# A nanobody against a Clostridiaceae L7Ae-like protein

The surface that the nanobody covered was mostly helical, mixing exposed lysines with hydrophobic side chains, and it extended onto a strand and neighbouring loops. It belonged to the ribosome-associated L7Ae-like protein from Clostridiaceae. All structures and binding effects described here were computed, and none was measured.

Target sequence: MPEGDNQRVVGIKQTLKALKKYECKVVYIAKEADKHLVQPIIDLAESKAIEIVYMDTMKELGEFCRIDVGAAAALELK

Starting nanobody: QVQLVESGGGLVQAGGSLRLSCAASGFTSDPYYAGWYRQAPGKEREFVAAIYLIVGKTYYADSVKGRFTISRDNAKNTVYLQMNSLKPEDTAVYYCAVDDEDTDDYSGDLDYWGQGTQVTVSS

The two are predicted to dock like this:
């Protein structure tokens, strides 16, 4: 049984939907993402007191999420 | 088939107002996002205003805050951009963009765009 098993959601749209529907552990945001696209994620996470972790680039976040492309946002579910 | 039709552009004097409309049709799922972008000659397309329908929040570029208002008429499936106190630097082709809840999006690419409407503000 894997330890620390949290479901991860990747993508701006997918992250915002998950924040709305579920209890969430942490949100990841790439610093180079377009502000207007990630701002509603930031606002909702802050209103729910969910930790936000910033990564420098979309490439770094994509690699963290193990996808072949850059990602602007991601989230781990509780 | 998804269609977006912008209207309401035109020529206006500085200090004047225009109201842009974006009529949307052909969507089969709940709306996620509607926004306005603009592109001036020789410049990159830039964000103007957005409404995130999924959470009911509006966002604006700093250059238009207090002057522009985005809104939506759900019954008509139409998004509006009210532009007041217009300046010559607002001259651009204005595009609406819309997205729904059903597609994955890693980097924020928007799926559906209108053909654009010209706004020209004379000094």
């Amino acid at each position: 049984m894997p330890e620390g098993d949290n479901q991860r959601v990747v993508g701006i749209k997918q992250t915002l939907k998950a924040l709305k529907k579920y209890e969430c552990k942490v949100v990841y945001i790439a610093k180079e993402a377009d502000k207007h696209l990630v701002q509603p994620i930031i606002d909702l996470a802050e209103s729910k007191a969910i930790e936000i972790v910033y990564m420098d680039t979309m490439k770094e976040l994509g690699e963290f999420c193990r996808i072949d492309v850059g990602a602007a946002a991601a989230l781990e579910l509780k | 088939q998804v269609q977006l039709v912008e209207s309401g552009g035109g020529l206006v004097q500085a200090g004047g107002s225009l109201r842009l409309s974006c009529a949307a049709s052909g969507f089969t799922s709940d709306p996620y996002y509607a926004g306005w972008y603009r592109q001036a000659p020789g410049k990159e397309r830039e964000f103007v205003a957005a409404i995130y329908l999924i959470v009911g929040k509006t966002y604006y570029a700093d250059s238009v805050k207090g002057r522009f208002t985005i809104s939506r008429d759900n019954a008509k499936n139409t998004v509006y951009l009210q532009m007041n106190s217009l300046k010559p630097e607002d001259t651009a082709v204005y595009y609406c963009a819309v997205d729904d809840e059903d597609t994955d999006d890693y980097s924020g690419d928007l799926d559906y765009w209108g053909q654009g409407t010209q706004v020209t503000v004379s000094s």

Numbering runs sequentially along each chain, without an antibody numbering scheme. At the start, the binder's CDR1 lay against target K13 and L16, and CDR2 spanned the helices carrying target K17 and P40. Framework Y37 and F47 met target H36, while CDR3 ran past target K13 to V10, I67 and V69. Every replacement below was in the binder, and each trial was built on and compared with the best design so far.

## The CDRs along the target's helices

Trial 1 introduced K57S/E101D/D104S, and predicted binding was weaker. K57 in CDR2 had made no steady contact. In CDR3, the backbone of E101 had hydrogen-bonded to target K17, and D104 had bonded to target Q14. The variant could not be placed with confidence, so the fate of those bonds was unknown. The starting design was retained.

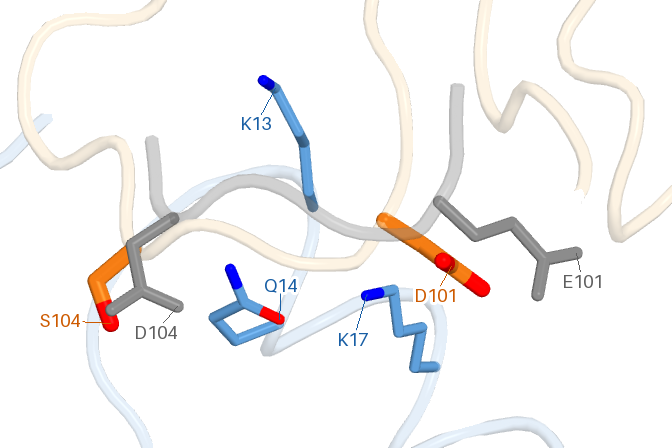
E101D and D104S near target K13, Q14 and K17, with old side chains gray, new ones orange and target residues blue. Only one of the repeated predictions is pictured each time, with dashes for its possible hydrogen bonds; the text counts only contacts that most of the models share.

Trial 2, Y32F/Y52F, gave a better predicted binder. In CDR1, F32 rested on target K13 and L16 as the tyrosine had. In CDR2, F52 gave up a hydrogen bond to the backbone of target H36, kept P40 and gained L37. Rings without hydroxyls may have suited these largely nonpolar surroundings, though neither replacement was tested alone. Both were carried forward.

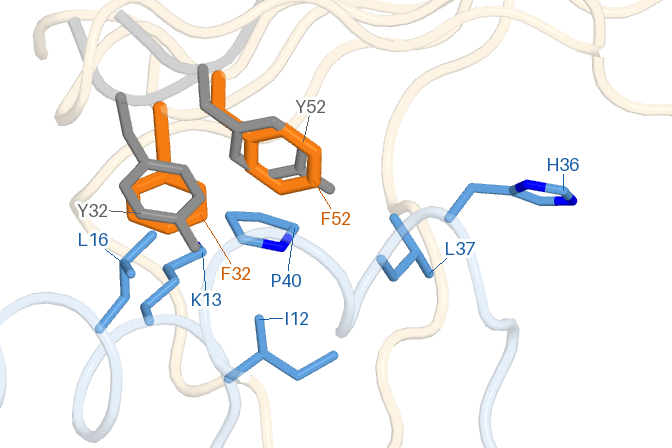
Y32F and Y52F with target I12, K13, L16, H36, L37 and P40.

With Y59N/E101Y/D105S/G108S in trial 3, predicted affinity was far lower. Y59 in CDR2 had lain across target Q39 and P40 and hydrogen-bonded to D43, a span that asparagine probably could not cover. In CDR3, D105 had packed against target K13 and shared a backbone bond with I12, whereas E101 and G108 had only grazed the target. No reliable pose emerged, and the set was dropped.

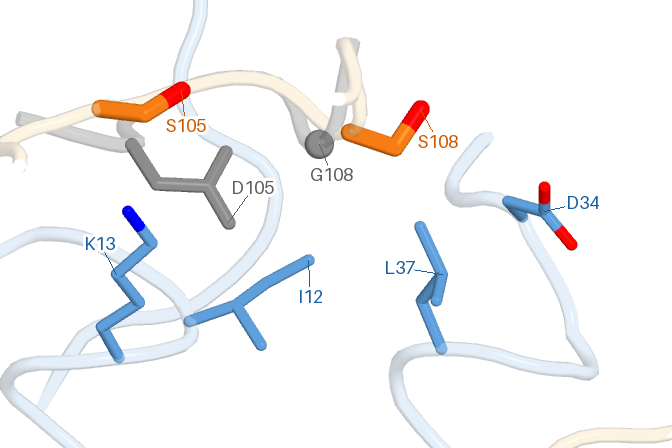
D105S and G108S near target I12, K13, D34 and L37.

Trial 4 combined F52L/T103V/D104S/G108S and was predicted to bind much more weakly. Leucine removed the flat ring against target L37 and P40, and valine removed the hydroxyl through which T103 in CDR3 had bonded to target K13. The other replaced residues had made only faint contact. With the binding position uncertain, no single cause could be identified, and nothing was kept.

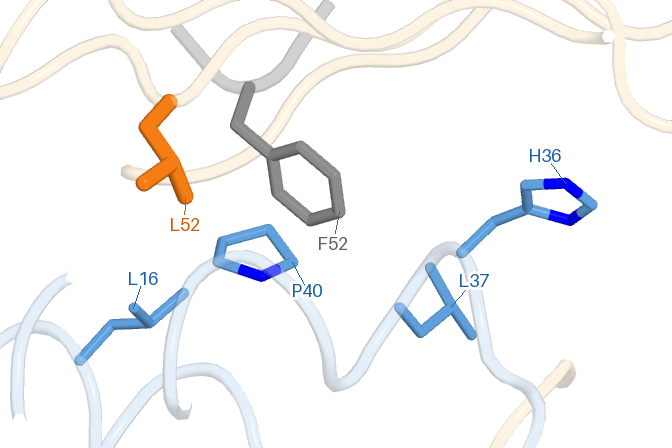
F52L beside target L16, H36, L37 and P40.

F32D/F52I, in trial 5, was far less likely to bind, by the model. It took away the rings covering target K13 and L16 on one side and L37 and P40 on the other, and left no dependable pose. Aspartate might have complemented the lysine's charge, but it was poorly suited to a neighbouring leucine. Both phenylalanines stayed.

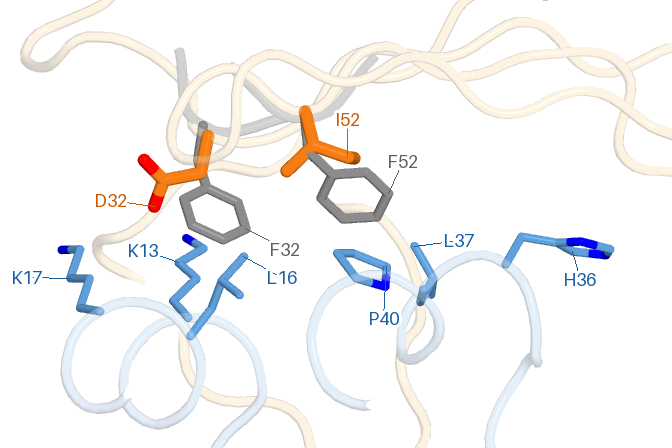
F32D and F52I laid onto the earlier design's pose, with target K13, L16, K17, H36, L37 and P40.

## CDR3 and the flanking aromatic residues

Trial 6 made the CDR3 replacements D99E/D105N/G108M, and predicted binding was stronger. E99 preserved the salt bridge and packing with target K13. M108 packed against target I12 and L37, which glycine had scarcely reached, and binder Y106 gained contact with target G11. Meanwhile N105 lost the contacts of D105, merely brushing target Q14, and T103 lost its side-chain bond to K13. Filling a hydrophobic gap plausibly outweighed those losses. All three were carried forward.

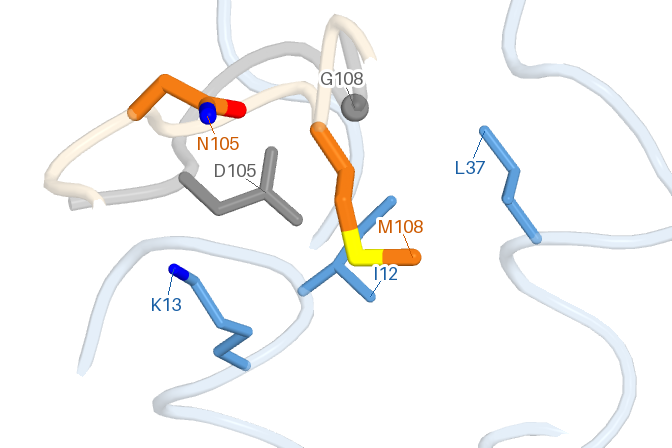
G108M and D105N with target I12, K13 and L37.

Y59R/Y106F/S107Y made trial 7 a much poorer predicted binder. Y106 had covered target V10, G11, I67, V69 and A71, with a backbone bond to A72. Phenylalanine kept its ring, but a bulky tyrosine now stood next door, where S107 had lightly touched target I12, L37, M58 and A72. Arginine at 59 offered a charge for target D43 at the cost of a ring. The model settled on no clear pose to distinguish these effects, and the variant was set aside.

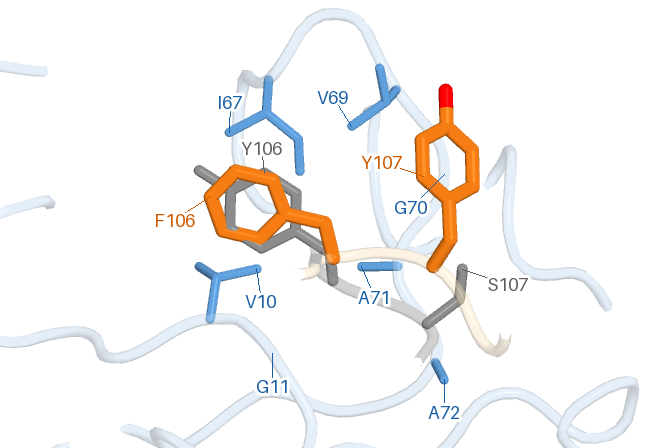
Y106F and S107Y near target V10, G11, I67 and V69 to A72.

In trial 8, F32I/Y59N/E101K/D102E lowered predicted affinity sharply. E101 had by then formed a salt bridge with target K17, so lysine would have brought like charges together. The rings at 32 and 59 were also gone, while D102 in CDR3 had only skimmed target K13. These explanations remained tentative without a trustworthy pose, and the replacements were discarded.

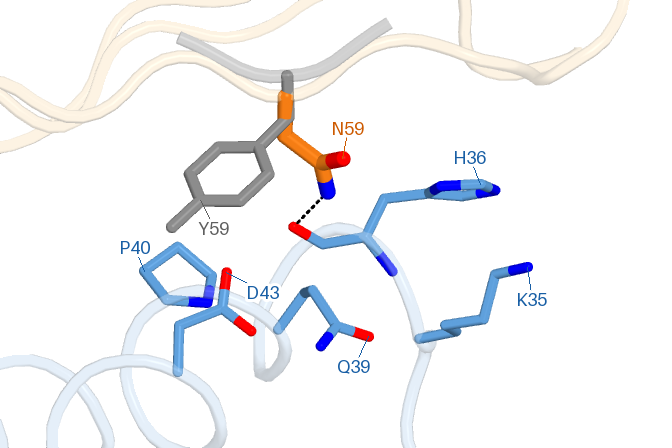
Y59N beside target K35, H36, Q39, P40 and D43.

Trial 9 paired F32I/Y106W, and predicted binding was far weaker. I32 held target K13 but lost L16. W106 still covered target V10, I67 and V69, but lost G11, A71 and the backbone bond to A72. Binder Y37 and V55 also stopped packing on target H36 and L16, respectively. Both new side chains were hydrophobic, which suggested that shape mattered as well. Neither was kept.

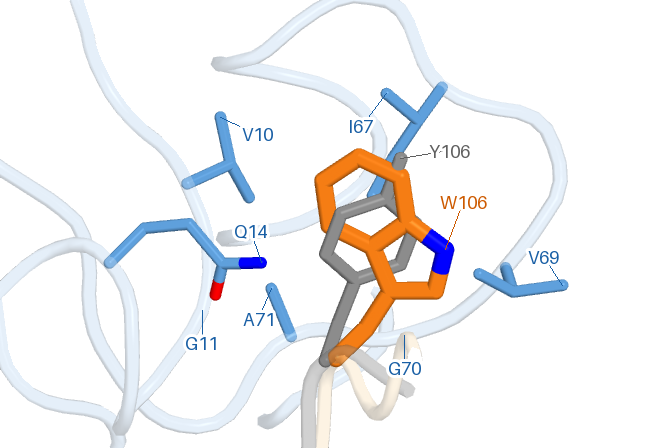
Y106W with target V10, G11, Q14, I67, V69, G70 and A71.

## Around target L37 and the interface rim

Trial 10, Y33T/F52H, was predicted to bind far more weakly. Y33 in CDR1 and F52 had both leaned on target L37, with F52 also covering P40. Smaller, more polar side chains probably shielded this patch less well, although the variant could not be positioned reliably. It was not adopted.

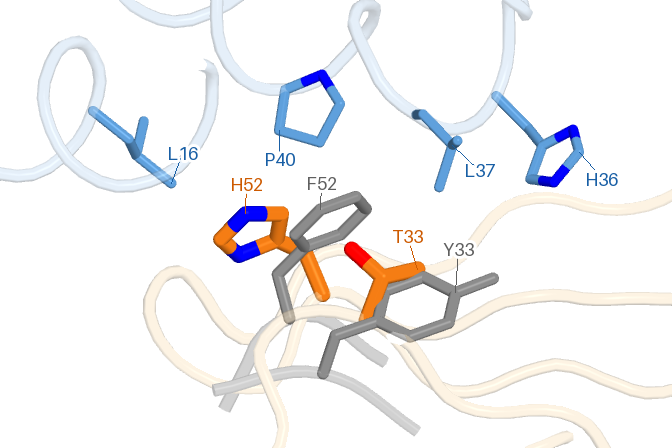
F52H and Y33T near target L16, H36, L37 and P40.

After A34M/G56D/S107E in trial 11, predicted affinity was higher. Neither position 34 in CDR1 nor 56 in CDR2 made steady contact, before or after. E107 packed against target M58, presumably using its longer carbon stem, where serine had made only light contact. The loop's backbone bonds shifted too: N105 gained one to target Q14, and Y106 exchanged A72 for I12 while losing its packing on A71. Indirect effects from positions 34 and 56 could not be excluded, and all three were carried forward.

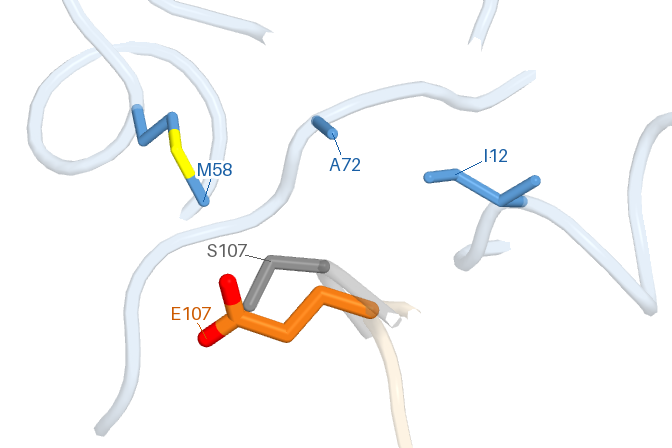
S107E with target I12, M58 and A72.

Trial 12 tested P31I/T58A and left predicted binding essentially unchanged. These CDR1 and CDR2 positions had no steady target contact in either form. Elsewhere, binder Y33 gained packing on target H36, E101 lost its backbone bond to K17, and E107 lost M58. The best design so far stayed as it was.

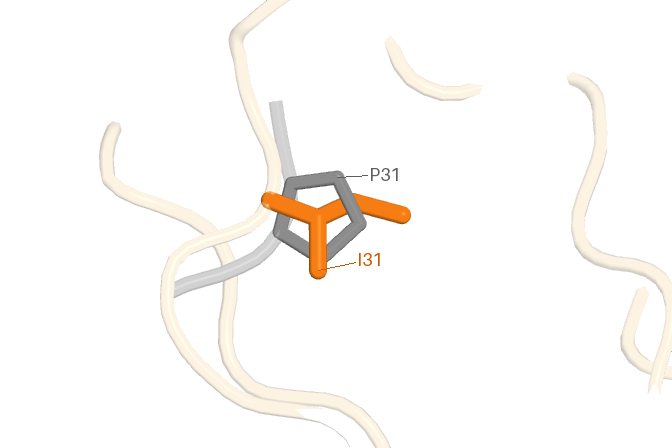
P31I, with no target residue close enough to be drawn.

P31I/E101M/D104P/D109R, in trial 13, was predicted to bind more tightly. E101 had packed on target K17 and bonded to it through the backbone, whereas M101 lay against both K13 and K17. Lysine has a long nonpolar stem, which methionine can cover. I31, along with P104 and R109 in CDR3, made no steady contact. Binder F32 gained target I12, and Y106 recovered A71 and its bond to A72, while the backbone bonds to target Q14 and I12 disappeared. All four were carried forward, with the credit unresolved.

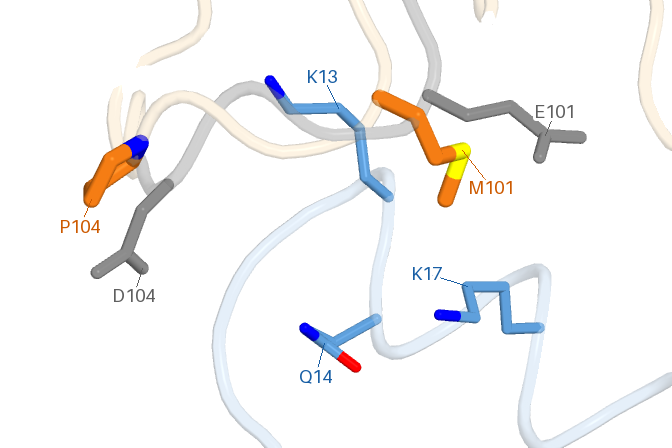
E101M and D104P near target K13, Q14 and K17.

## The lysine-rich helix and adjoining patches

Trial 14 brought F32N/I54K/Y59S, and predicted binding was much weaker. I54 in CDR2 had packed on target L16 and K17, with a backbone bond to K20, so lysine there risked repulsion. Asparagine and serine also removed the rings covering target I12, K13 and L16, and Q39 and P40. No convincing pose was found, and the set was dropped.

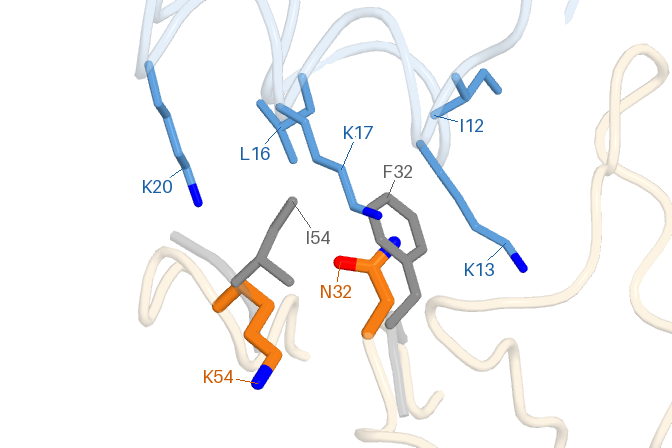
F32N and I54K with target I12, K13, L16, K17 and K20.

With M101D/E107S/M108G, trial 15 was a far poorer predicted binder. D101 formed a salt bridge and backbone bond with target K17, and N105 gained a backbone bond with I12. However, the methionine's packing on the lysines was gone, S107 only brushed target M58 and G70, and G108 only grazed I12 and L37. Binder F32 also lost target I12, and Y106 lost A71. The added polar bonds apparently could not make up for the lost packing, so the longer side chains stayed.

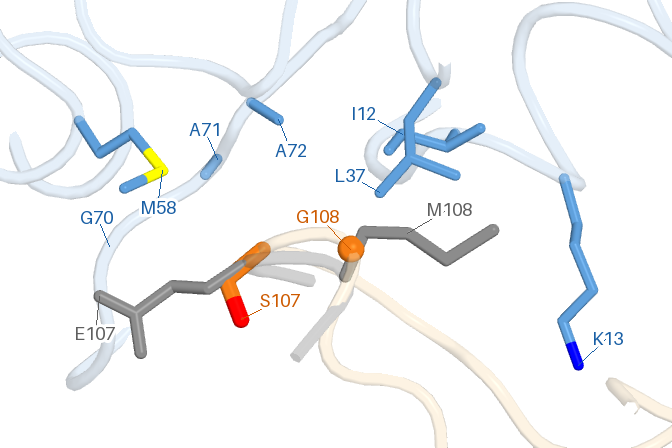
E107S and M108G near target I12, K13, L37, M58, G70, A71 and A72.

Trial 16, F52L/M101S/Y106L, was much less likely to bind, by the model. It shrank the side chains covering target L37 and P40, the K13 and K17 stems, and the patch around V10. The likely cost was lost nonpolar contact, but the pose was too uncertain to confirm it. None was kept.

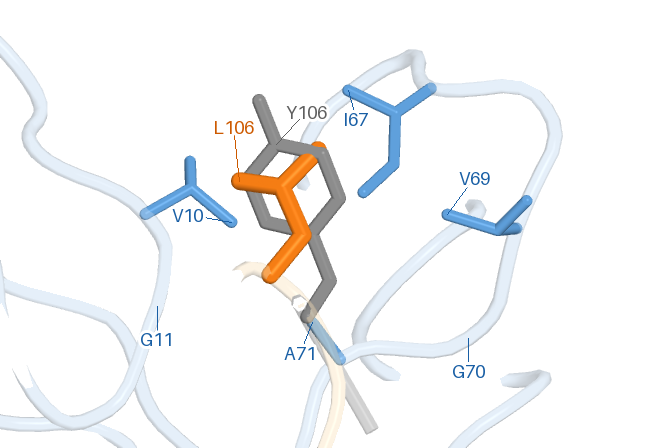
Y106L beside target V10, G11, I67, V69, G70 and A71.

For F32E/Y59H/T103Q in trial 17, predicted affinity was far lower. E32 gained a salt bridge with target K13 but lost I12 and L16. H59 kept target Q39 and bonded to H36, giving up P40 and D43, while binder Y37 lost its hold on H36. Q103 lacked the backbone bond to target K13. Binder I54 gained K13, and M101 lost K17. A new salt bridge again accompanied poorer hydrophobic coverage, and the variant was discarded.

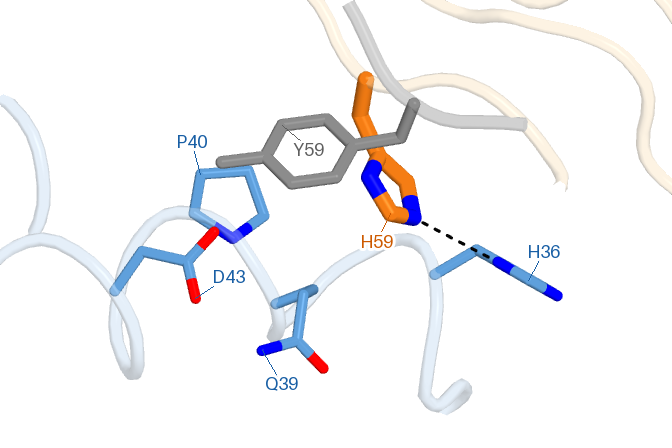
Y59H with target H36, Q39, P40 and D43.

Trial 18 applied F32Y/F52L/Y106R, and predicted binding was far weaker. Tyrosine at 32 had contacted target K13 and L16 in the starting design, so it seemed the mildest replacement. Losing the ring at 52 and placing a charge against target V10, I67 and V69 were likelier causes, though no secure pose was available. The set was not retained.

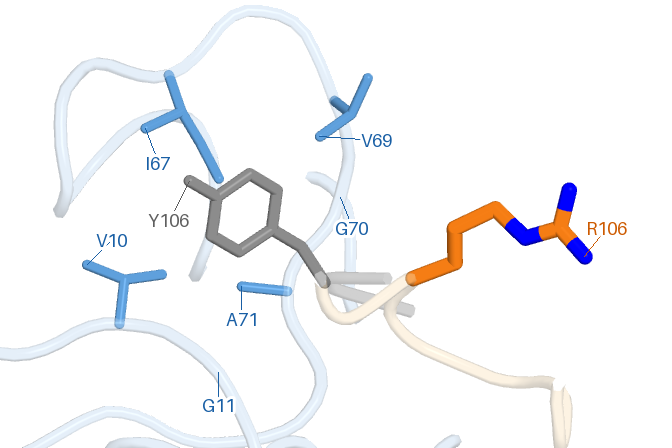
Y106R near target V10, G11, I67, V69, G70 and A71.

## The whole interface

The best design overall came from trial 13 and accumulated the replacements of trials 2, 6, 11 and 13. Its interface was modelled with confidence, and its predicted binding was far stronger than that of the starting nanobody.

Final nanobody: QVQLVESGGGLVQAGGSLRLSCAASGFTSDIFYMGWYRQAPGKEREFVAAIFLIVDKTYYADSVKGRFTISRDNAKNTVYLQMNSLKPEDTAVYYCAVEDMDTPNYEMRLDYWGQGTQVTVSS

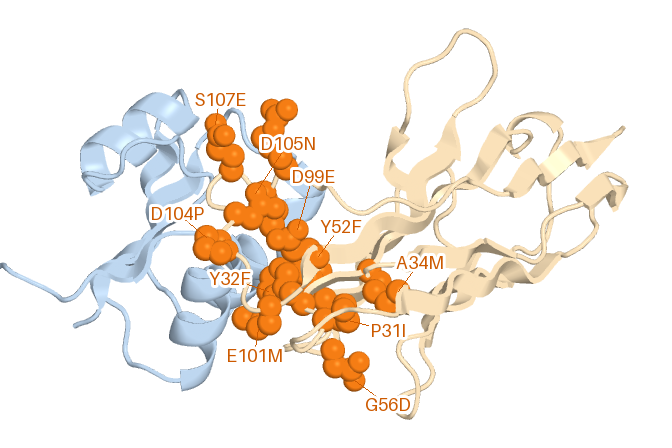
The final complex, with the target pale blue, the binder pale orange and side chains that differ from the start as orange spheres.

The predictions favored broad, well-fitted nonpolar coverage of this target. On the binder, that meant phenylalanine at 32 against target I12, K13 and L16, phenylalanine at 52 against L37 and P40, and Y33 beside L37. Y59 supplied a ring for target Q39 and P40 and a hydroxyl for D43, while Y106 fitted the V10, I67, V69 and A71 patch. Binder I54 and V55 covered target L16, and framework Y37 and F47 held H36.

In CDR3, the predictions favored long side chains: methionine at 101 over the target's lysine stems, glutamate at 107 against M58 and G70, and methionine at 108 against I12 and L37. An acid at 99 and the backbones of D100 and T103 met the polar needs of target K13.

The model disfavored designs that removed the rings at 32, 52, 59 or 106, enlarged 106 to tryptophan, put lysine beside the target's lysines, or traded packing for a salt bridge. Because replacements always came in groups, these preferences are inferences about individual positions.